Designing a nanobody against a YraN family protein

The nanobody covers a patch where a helix, several strands and nearby loops meet on the target, a YraN family protein from Coriobacteriia. All structures and binding outcomes here are predictions from computer models, not measurements.

Target: MADDLKTGDRMARAAMTTEPMAKKIAERYLASRGYEILARDWRCGGESVDIVAKDGDVAVLVDVAAGGGELGGEFAEVEAAADRLVRAAELFCDRFDIERGACRIDCLRFRLRDRDHATIRHYIGAGGVEPAC

Starting nanobody: QVQLVESGGGSVQAGGSLRLSCAASGYSISTARMAWFRQAPGKGDERVAVITVFLSKTNYADSVKGRFTISQDNAKNTVYLQMNSLKPEDTALYYCASLPINSPALGYSNWGQGTQVTVSS

Predicted complex (target, then binder):
């Protein structure tokens, strides 16, 4: 349900106590949704991406962070995070000869409920994949 | 540690076929972009076929389109170049190259030593 591009007050994104745990949770979530994990901590040209995955024939660049608080603030934060990944998506597509439309930016925002459980919000296509002409 | 070893080169008459193999070790090709290049006498390097393995997306030089097919076998960690309807102008030293998804390199990060293909009239 990528759709609500929103700016507003920031939510605490990085207050997460264990970022490696967040990425493990994200990978398990994506795998449970049928995504194939292609790379972790992908870097190119000064850009970095937490997870690169495959959803069918679409390459997906995934930004992972702790979420929390009100959805309105989170939407704005997600939009900003996805905007930061636009160049990474361009570099990824150029490097692997992929049409930009076959590459997508998603954001995962999670909140730990306890050691073994998290609430996950998945923002599919958060990067406004379509052209900024 | 990462190695690419080509095989399958040789001599054939025009109209013949050959299949080249590029066996990778030290990493998995399943998340790589792999390519075949050739260097003909008196010419620069030409990229003849590319496969982005994790999306199974291929691309070919116009000079070989319809005659050459690049393919993969992830279980054998190997990429192939099936060359059909060979012409004397296909005579070249054929190399494979690799760009793993996590490579920091600007271009292809690993290269094979090449295998000679000679096509006689």
């Amino acid at each position: 349900m990528a759709d609500d591009l929103k700016t507003g007050d920031r939510m605490a994104r990085a207050a997460m106590t264990t970022e490696p745990m967040a990425k493990k949770i994200a990978e398990r979530y994506l795998a449970s949704r049928g995504y194939e994990i292609l790379a972790r901590d992908w870097r190119c040209g000064g850009e970095s991406v937490d997870i690169v995955a495959k959803d069918g024939d679409v390459a997906v660049l995934v930004d992972v962070a702790a979420g929390g608080g009100e959805l309105g603030g989170e939407f704005a934060e997600v939009e900003a995070a996805a905007d930061r990944l636009v160049r990474a998506a361009e570099l990824f597509c150029d490097r692997f000869d992929i049409e930009r439309g076959a590459c997508r930016i998603d954001c995962l925002r999670f909140r730990l409920r306890d050691r073994d459980h998290a609430t996950i919000r998945h923002y599919i296509g958060a990067g406004g994949v379509e052209p900024a002409c | 540690q990462v190695q690419l070893v080509e095989s399958g080169g040789g001599s054939v008459q025009a109209g013949g076929s050959l299949r080249l193999s590029c066996a990778a070790s030290g990493y998995s090709i399943s998340t790589a972009r792999m390519a075949w290049f050739r260097q003909a006498p008196g010419k620069g390097d030409e990229r003849v076929a590319v496969i982005t393995v994790f999306l199974s997306k291929t691309n070919y030089a116009d000079s070989v389109k319809g005659r050459f097919t690049i393919s993969q076998d992830n279980a054998k960690n190997t990429v192939y170049l099936q060359m059909n309807s060979l012409k004397p102008e296909d005579t070249a030293l054929y190399y494979c190259a690799s760009l793993p998804i996590n490579s920091p390199a600007l271009g292809y990060s690993n290269w094979g030593q090449g295998t000679q293909v000679t096509v006689s009239s």

Numbering runs sequentially along each chain, without an antibody numbering scheme. The target's helix presents F92, R95 and F96, its strands L38, A39, R40, W42 and K54, and its loops D57, D97 and I98. The nanobody meets them through its loops CDR1, CDR2 and CDR3. Every mutation is in the nanobody, and each mutant is made from and compared with the baseline, the best design so far.

1. Does binding survive N59F in CDR2 and I101F in CDR3 intact? Prediction: No, it weakens sharply. In the baseline, N59 hydrogen-bonds to the target's D97, and I101 nestles among the target's L38, A39, F92 and F96. The mutant has no reliable pose. Phenylalanine cannot make the former bond and may crowd the latter site, so either mutation could be responsible.

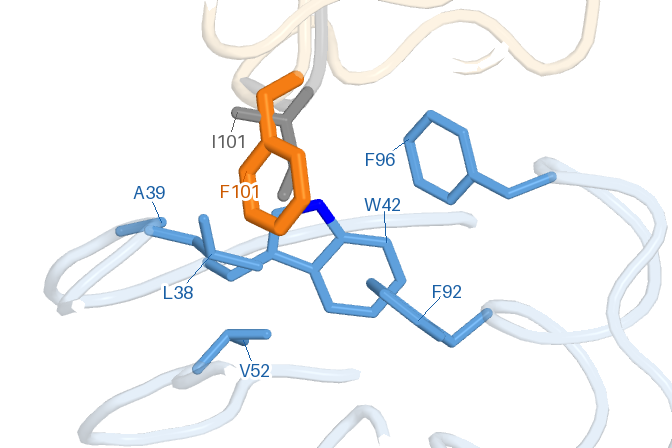
I101F near the target's L38, A39, W42, F92 and F96, with the old side chain gray, the new one orange and target residues blue. These views use one predicted model apiece and draw its polar contacts as dashes; the discussion ignores those that don't recur across predictions.

2. Do L55F in CDR2 and L99G in CDR3 leave the nanobody binding better or worse? Prediction: Much worse. L55 lies against the target's K54, D57 and I98, and L99 against its R95 and F96. The model cannot place this mutant with confidence. Glycine removes a hydrophobic side chain and may loosen CDR3, though its effect cannot be separated from that of L55F.

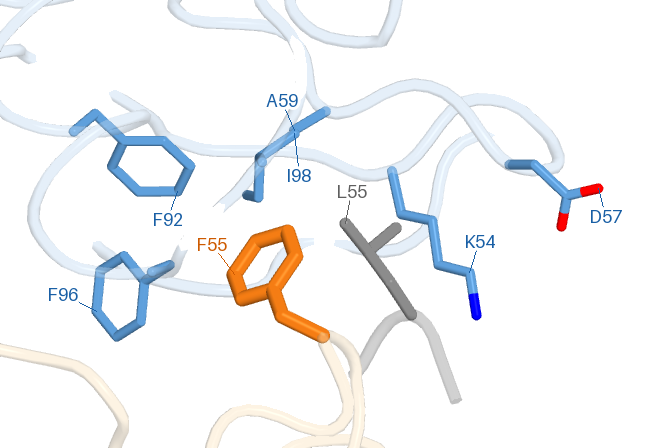
L55F near the target's K54, D57, A59 and I98.

3. Should the mutant with L106P in CDR3 bind worse than the baseline? Prediction: No, it should bind better. Both leucine and proline only graze the target's R95, so contacts do not explain the gain. Proline restricts the backbone and may steady the loop in a useful shape. L106P enters the baseline.

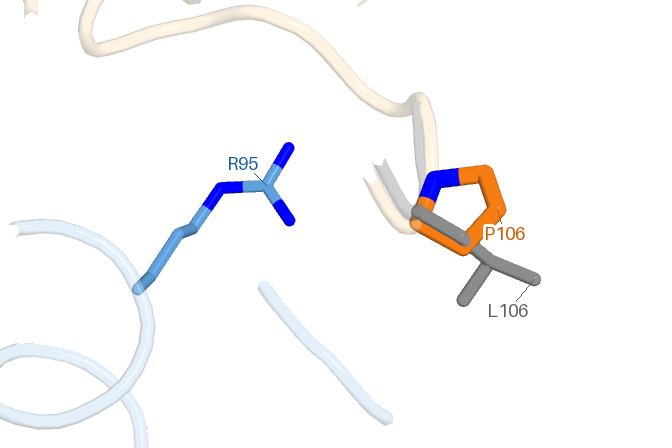
L106P beside the target's R95.

4. What does T52D in CDR2 do to affinity? Prediction: Affinity falls steeply. T52 hydrogen-bonds to the backbone of the target's F96, whereas the mutant finds no dependable pose. Aspartate lacks threonine's hydroxyl donor and brings a negative charge near the target's D97, both plausible reasons for the loss.

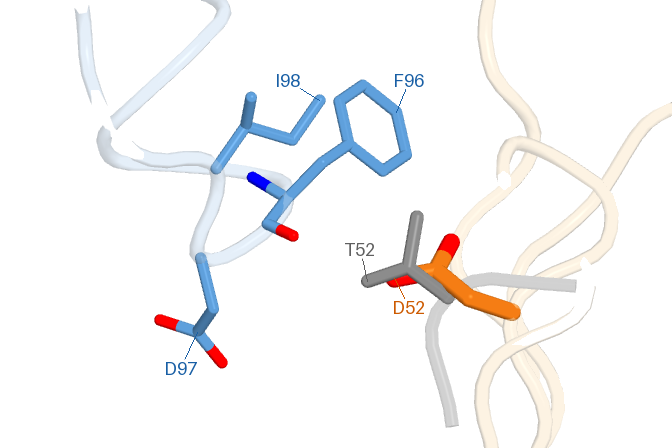
T52D near the target's F96, D97 and I98.

5. Does binding survive F54Y in CDR2 with P100V and S103L in CDR3? Prediction: No, it is far weaker. The nanobody's F54 sits among the target's L38, F92, F96 and I98. P100 skims the target's F96, and the backbone of S103 bonds to its R95. The mutant's placement is uncertain. A hydroxyl may be unwelcome in the hydrophobic site, but the CDR3 mutations could also contribute.

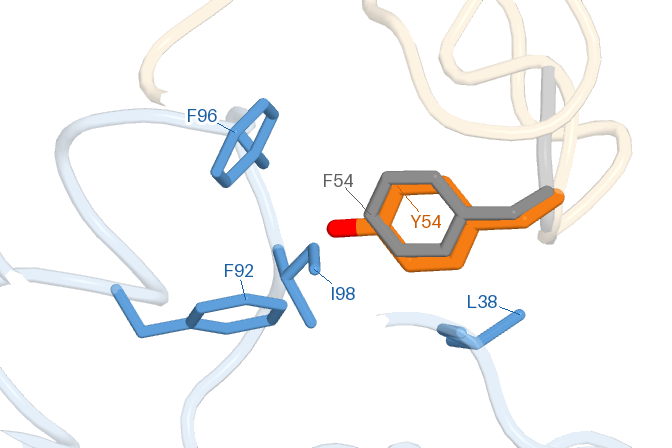
F54Y, overlaid on the baseline pose, near the target's L38, F92, F96 and I98.

6. Is binding better or worse with F54L in CDR2 and P104S in CDR3? Prediction: Much worse. No trustworthy pose emerges. Leucine stays hydrophobic but lacks the flat ring that meets the target's F92 and F96. P104 hardly reaches the target's R95, yet replacing it could relax the loop.

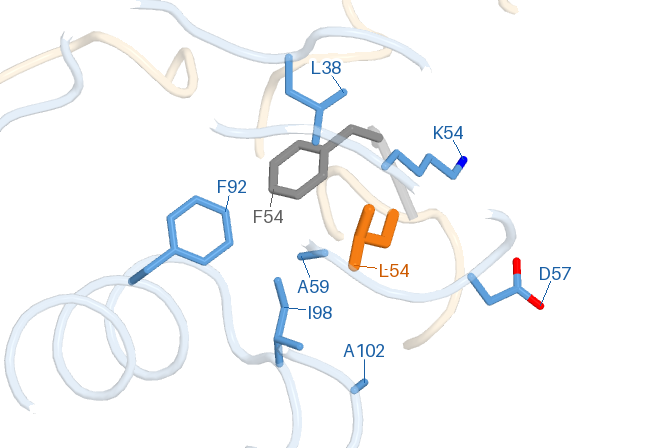
F54L near the target's L38, K54, F92 and I98.

7. Should the mutant with L55W in CDR2 and S103Y in CDR3 bind worse than the baseline? Prediction: No, it should bind better. W55 keeps leucine's contacts and spreads onto the target's V58, A59 and A102, while Y103 keeps the backbone bond to the target's R95. The nanobody's N102 gains a bond to the backbone of the target's R40, although R33 loses its bond to the target's R95 backbone and F54 leaves the target's I98. The broader packing may help, but this mutant alone cannot divide the credit. Both mutations enter the baseline.

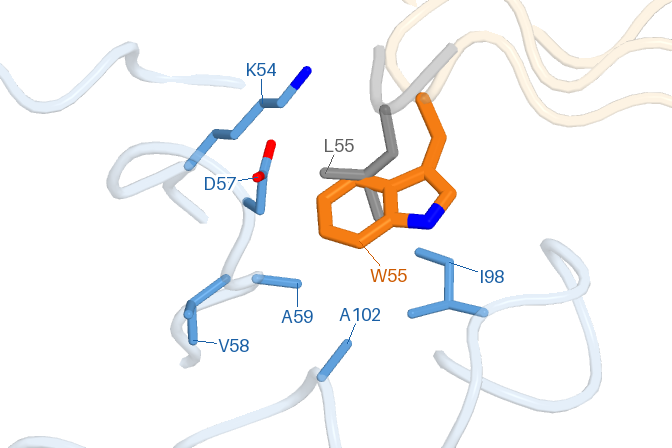
L55W near the target's K54, D57, V58, A59, I98 and A102.

8. How does affinity respond to F54I in CDR2 with L99N and P106S in CDR3? Prediction: It decreases greatly. I54 still touches the target's L38 and K54 but loses its F92 and F96. N99 trades packing against the target's R95 and F96 for a hydrogen bond to R95, and S106 settles against that same arginine. These new contacts apparently cannot make up for the lost hydrophobic packing and proline.

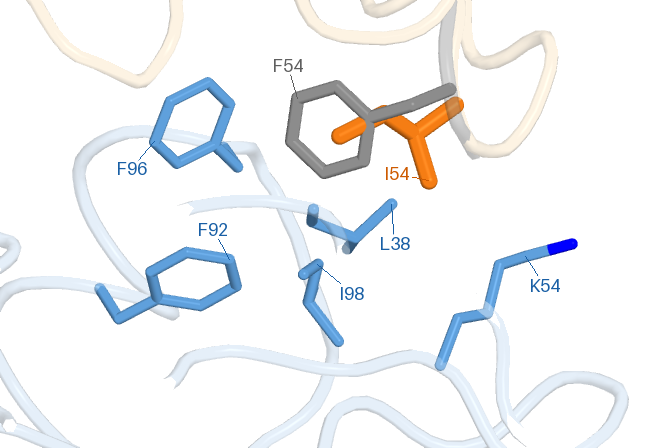
F54I near the target's L38, K54, F92, F96 and I98.

9. Does binding come through T31P in CDR1 and A105T in CDR3 intact? Prediction: No, it weakens severely. In this baseline T31 just brushes the target's L38, and the backbone of A105 bonds to the target's R95. The mutant cannot be placed reliably. Proline might distort CDR1, or branched threonine might disturb the backbone's approach to R95.

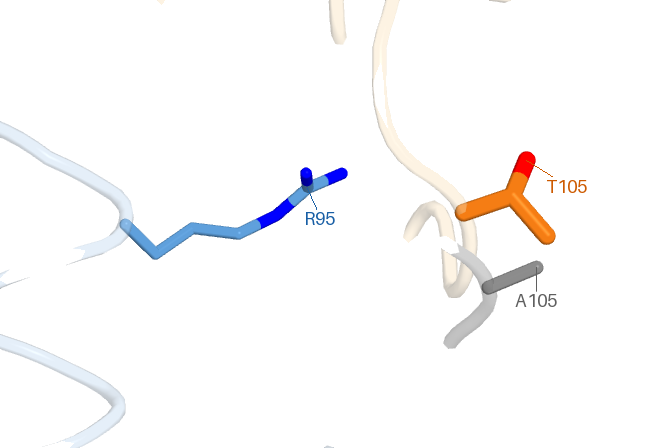
A105T beside the target's R95.

10. With F54V in CDR2 and both P104T and P106W in CDR3, does the nanobody bind the target better or worse than the baseline? Prediction: Far worse. The model settles on no convincing pose. Valine is probably too short to span the target's L38, F92 and F96 as phenylalanine does. Both prolines touch the target only lightly, but losing them may also change the shape of CDR3.

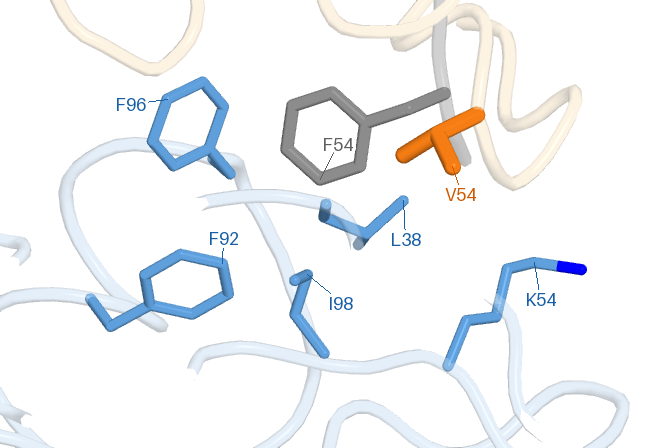
F54V near the target's L38, K54, F92, F96 and I98.

11. Should the mutant with T52K in CDR2 and I101K in CDR3 bind worse than the baseline? Prediction: Yes, much worse. T52 both bonds to and rests against the target's F96, and I101 occupies the hydrophobic site beside it. The mutant's pose is unresolved. Long, charged lysine seems a poor substitute at either position, since burying a charge without a partner is costly.

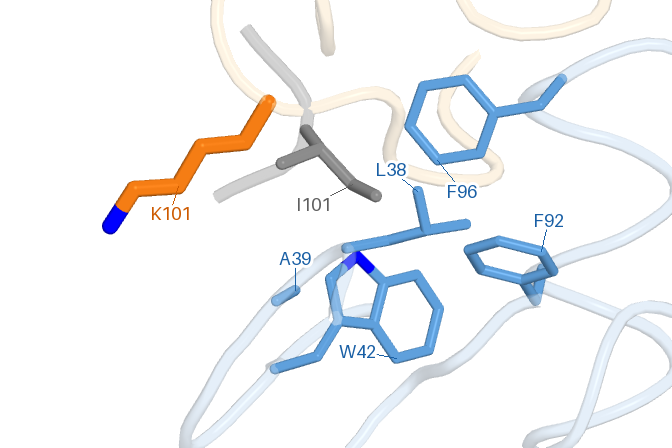
I101K, overlaid on the baseline pose, near the target's L38, A39, W42, F92 and F96.

12. What effect do F54R in CDR2 and G107L in CDR3 have on affinity? Prediction: A large decrease. No credible pose is found. Arginine would bring charge to the hydrophobic site of the nanobody's F54, close to the target's positive K54. G107 has only glancing contact with the target's R95, but leucine may not suit the backbone shape that glycine allows.

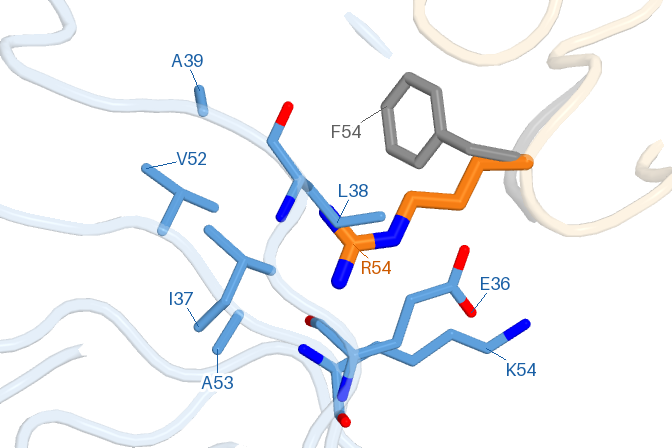
F54R, overlaid on the baseline pose, near the target's L38, A39, V52 and K54.

13. Does binding survive T31A and R33S in CDR1 with Y103V in CDR3? Prediction: No, it weakens greatly. A31 has no lasting contact. S33 still touches the target's F96 but loses arginine's bond to that residue's backbone, while V103 keeps the backbone bond to the target's R95. Elsewhere, the nanobody's K57 loses its salt bridge to the target's D97, and W55 leaves the target's A102. The smaller side chains may let the interface shift.

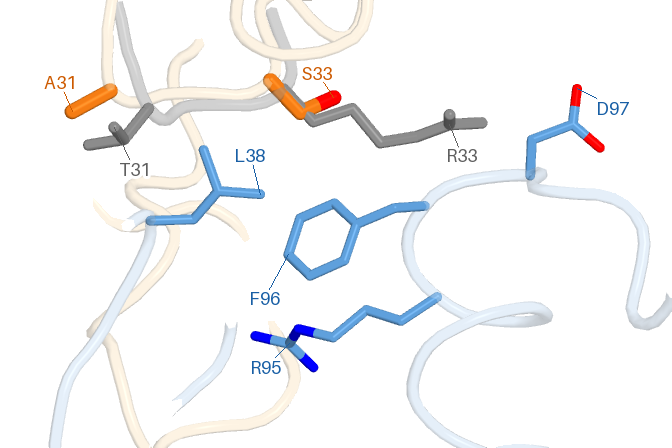
R33S and T31A near the target's L38, R95, F96 and D97.

14. Does Y103S alone, in CDR3, leave the nanobody binding better or worse? Prediction: Worse. Serine keeps the backbone bond to the target's R95, and the nanobody's R33 even regains its bond to that residue's backbone. This reversal isolates tyrosine as helpful in this baseline. The contacts do not show why, though its ring may support the loop's shape.

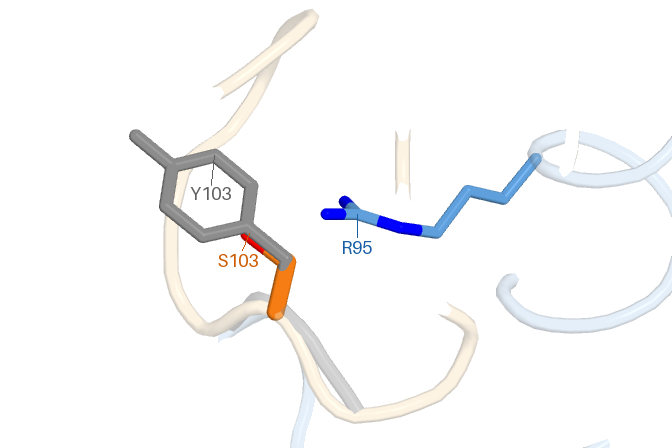
Y103S beside the target's R95.

15. Should the mutant with W55F and N59Y in CDR2 and I101V in CDR3 bind worse than the baseline? Prediction: Yes, far worse. F55 keeps tryptophan's contacts except the target's A102. Y59 loses the hydrogen bond to the target's D97, and the shorter V101 no longer reaches the target's L38. The nanobody's R33 takes over from its K57 in bridging to D97, and its N102 loses the bond to the target's R40. Several small losses may be adding up.

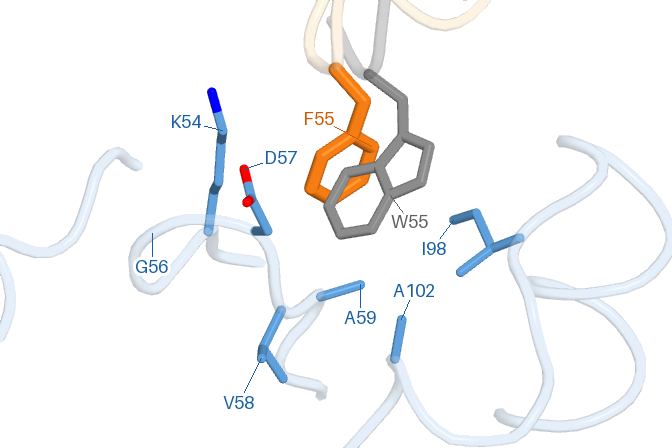
W55F near the target's K54, D57, V58, A59, I98 and A102.

16. How does L99I in CDR3 affect affinity? Prediction: There is no discernible effect. Isoleucine touches the target's R95 and F96 more lightly than leucine does, which suggests that this position tolerates a similar hydrophobic side chain without needing a tight fit. The baseline keeps L99.

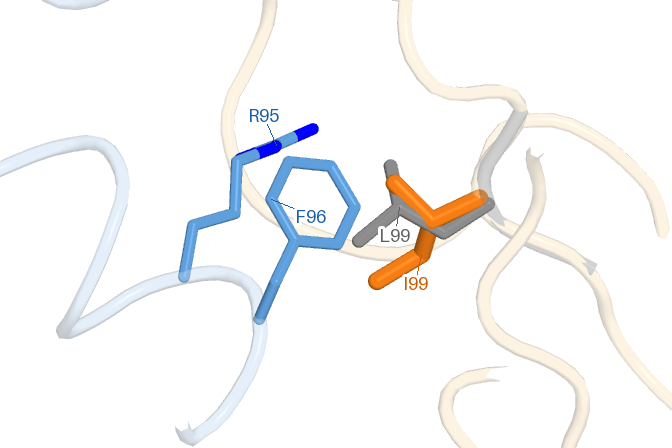
L99I near the target's R95 and F96.

17. Does binding survive I101L and P106S, both in CDR3, intact? Prediction: No, it is much weaker. L101 keeps the backbone bond to the target's W42 and now leans on that residue, but loses the target's F92 and F96. S106, like proline, only skirts the target's R95, and the salt bridge to the target's D97 passes from the nanobody's K57 to its R33. Isoleucine's branching may fit the site better, although losing the proline could also matter.

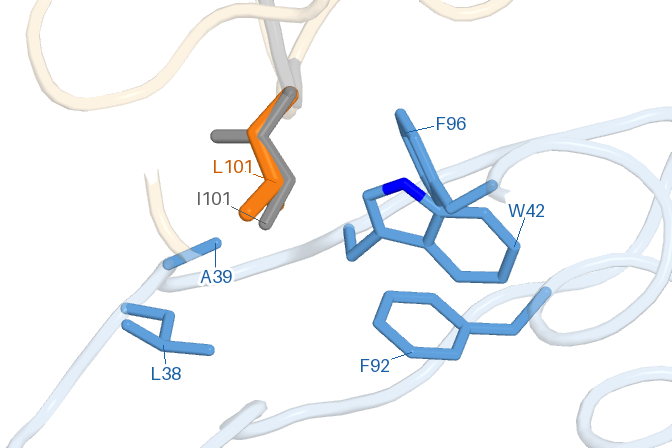
I101L near the target's L38, A39, W42, F92 and F96.

18. Do R33L in CDR1, W55L in CDR2 and S109P in CDR3 leave the nanobody binding better or worse? Prediction: Better. L33 gives up a hydrogen bond but stays against the target's F96, a natural partner for leucine. L55 returns to the smaller footprint on the target's K54, D57 and I98, and position 109 makes no stable contact before or after. The nanobody's framework residue R47 replaces its K57 in the salt bridge to the target's D97, and N59 adds packing and a bond to D97's backbone. That rearrangement may explain the gain, but no single mutation can claim it. All three enter the baseline.

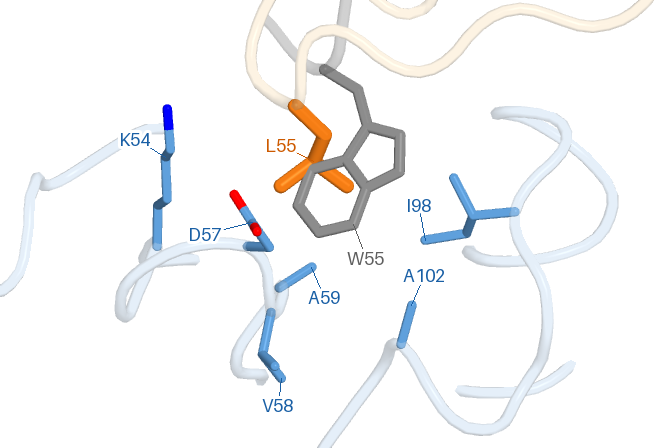
W55L near the target's K54, D57, V58, A59, I98 and A102.

Mutant 18 is the best design overall and is predicted to bind far better than the starting nanobody, with a confidently modelled interface. It differs from the start by R33L, S103Y, L106P and S109P, since position 55 has returned to leucine.

Final nanobody: QVQLVESGGGSVQAGGSLRLSCAASGYSISTALMAWFRQAPGKGDERVAVITVFLSKTNYADSVKGRFTISQDNAKNTVYLQMNSLKPEDTALYYCASLPINYPAPGYPNWGQGTQVTVSS

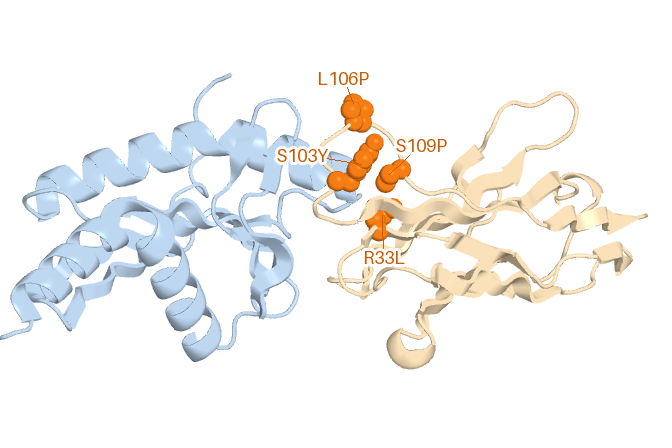
The final complex, with the target pale blue, the nanobody pale orange and side chains that differ from the start as orange spheres.

The predictions favor a binder that covers the target's hydrophobic L38, F92 and F96 with phenylalanine at 54 and isoleucine at 101. Leucine at 33 and leucine or isoleucine at 99 suit the surface around F96, while both leucine and tryptophan at 55 appear in improved designs. Around this core they favor polar partners: the nanobody's T52 for the target's F96 backbone, and its N59 and a positive side chain such as R47 for the target's D97. In CDR3, the backbone at 103 and 105 holds the target's R95, with tyrosine preferred to serine at 103 and proline to leucine at 106.

The predictions disfavor aspartate at 52 most directly. Every mutant that alters the nanobody's F54, I101 or N59 also fares far worse in the models, though each carries other mutations too. The cautious reading is to keep those residues and avoid putting charge or undersized side chains into the hydrophobic core.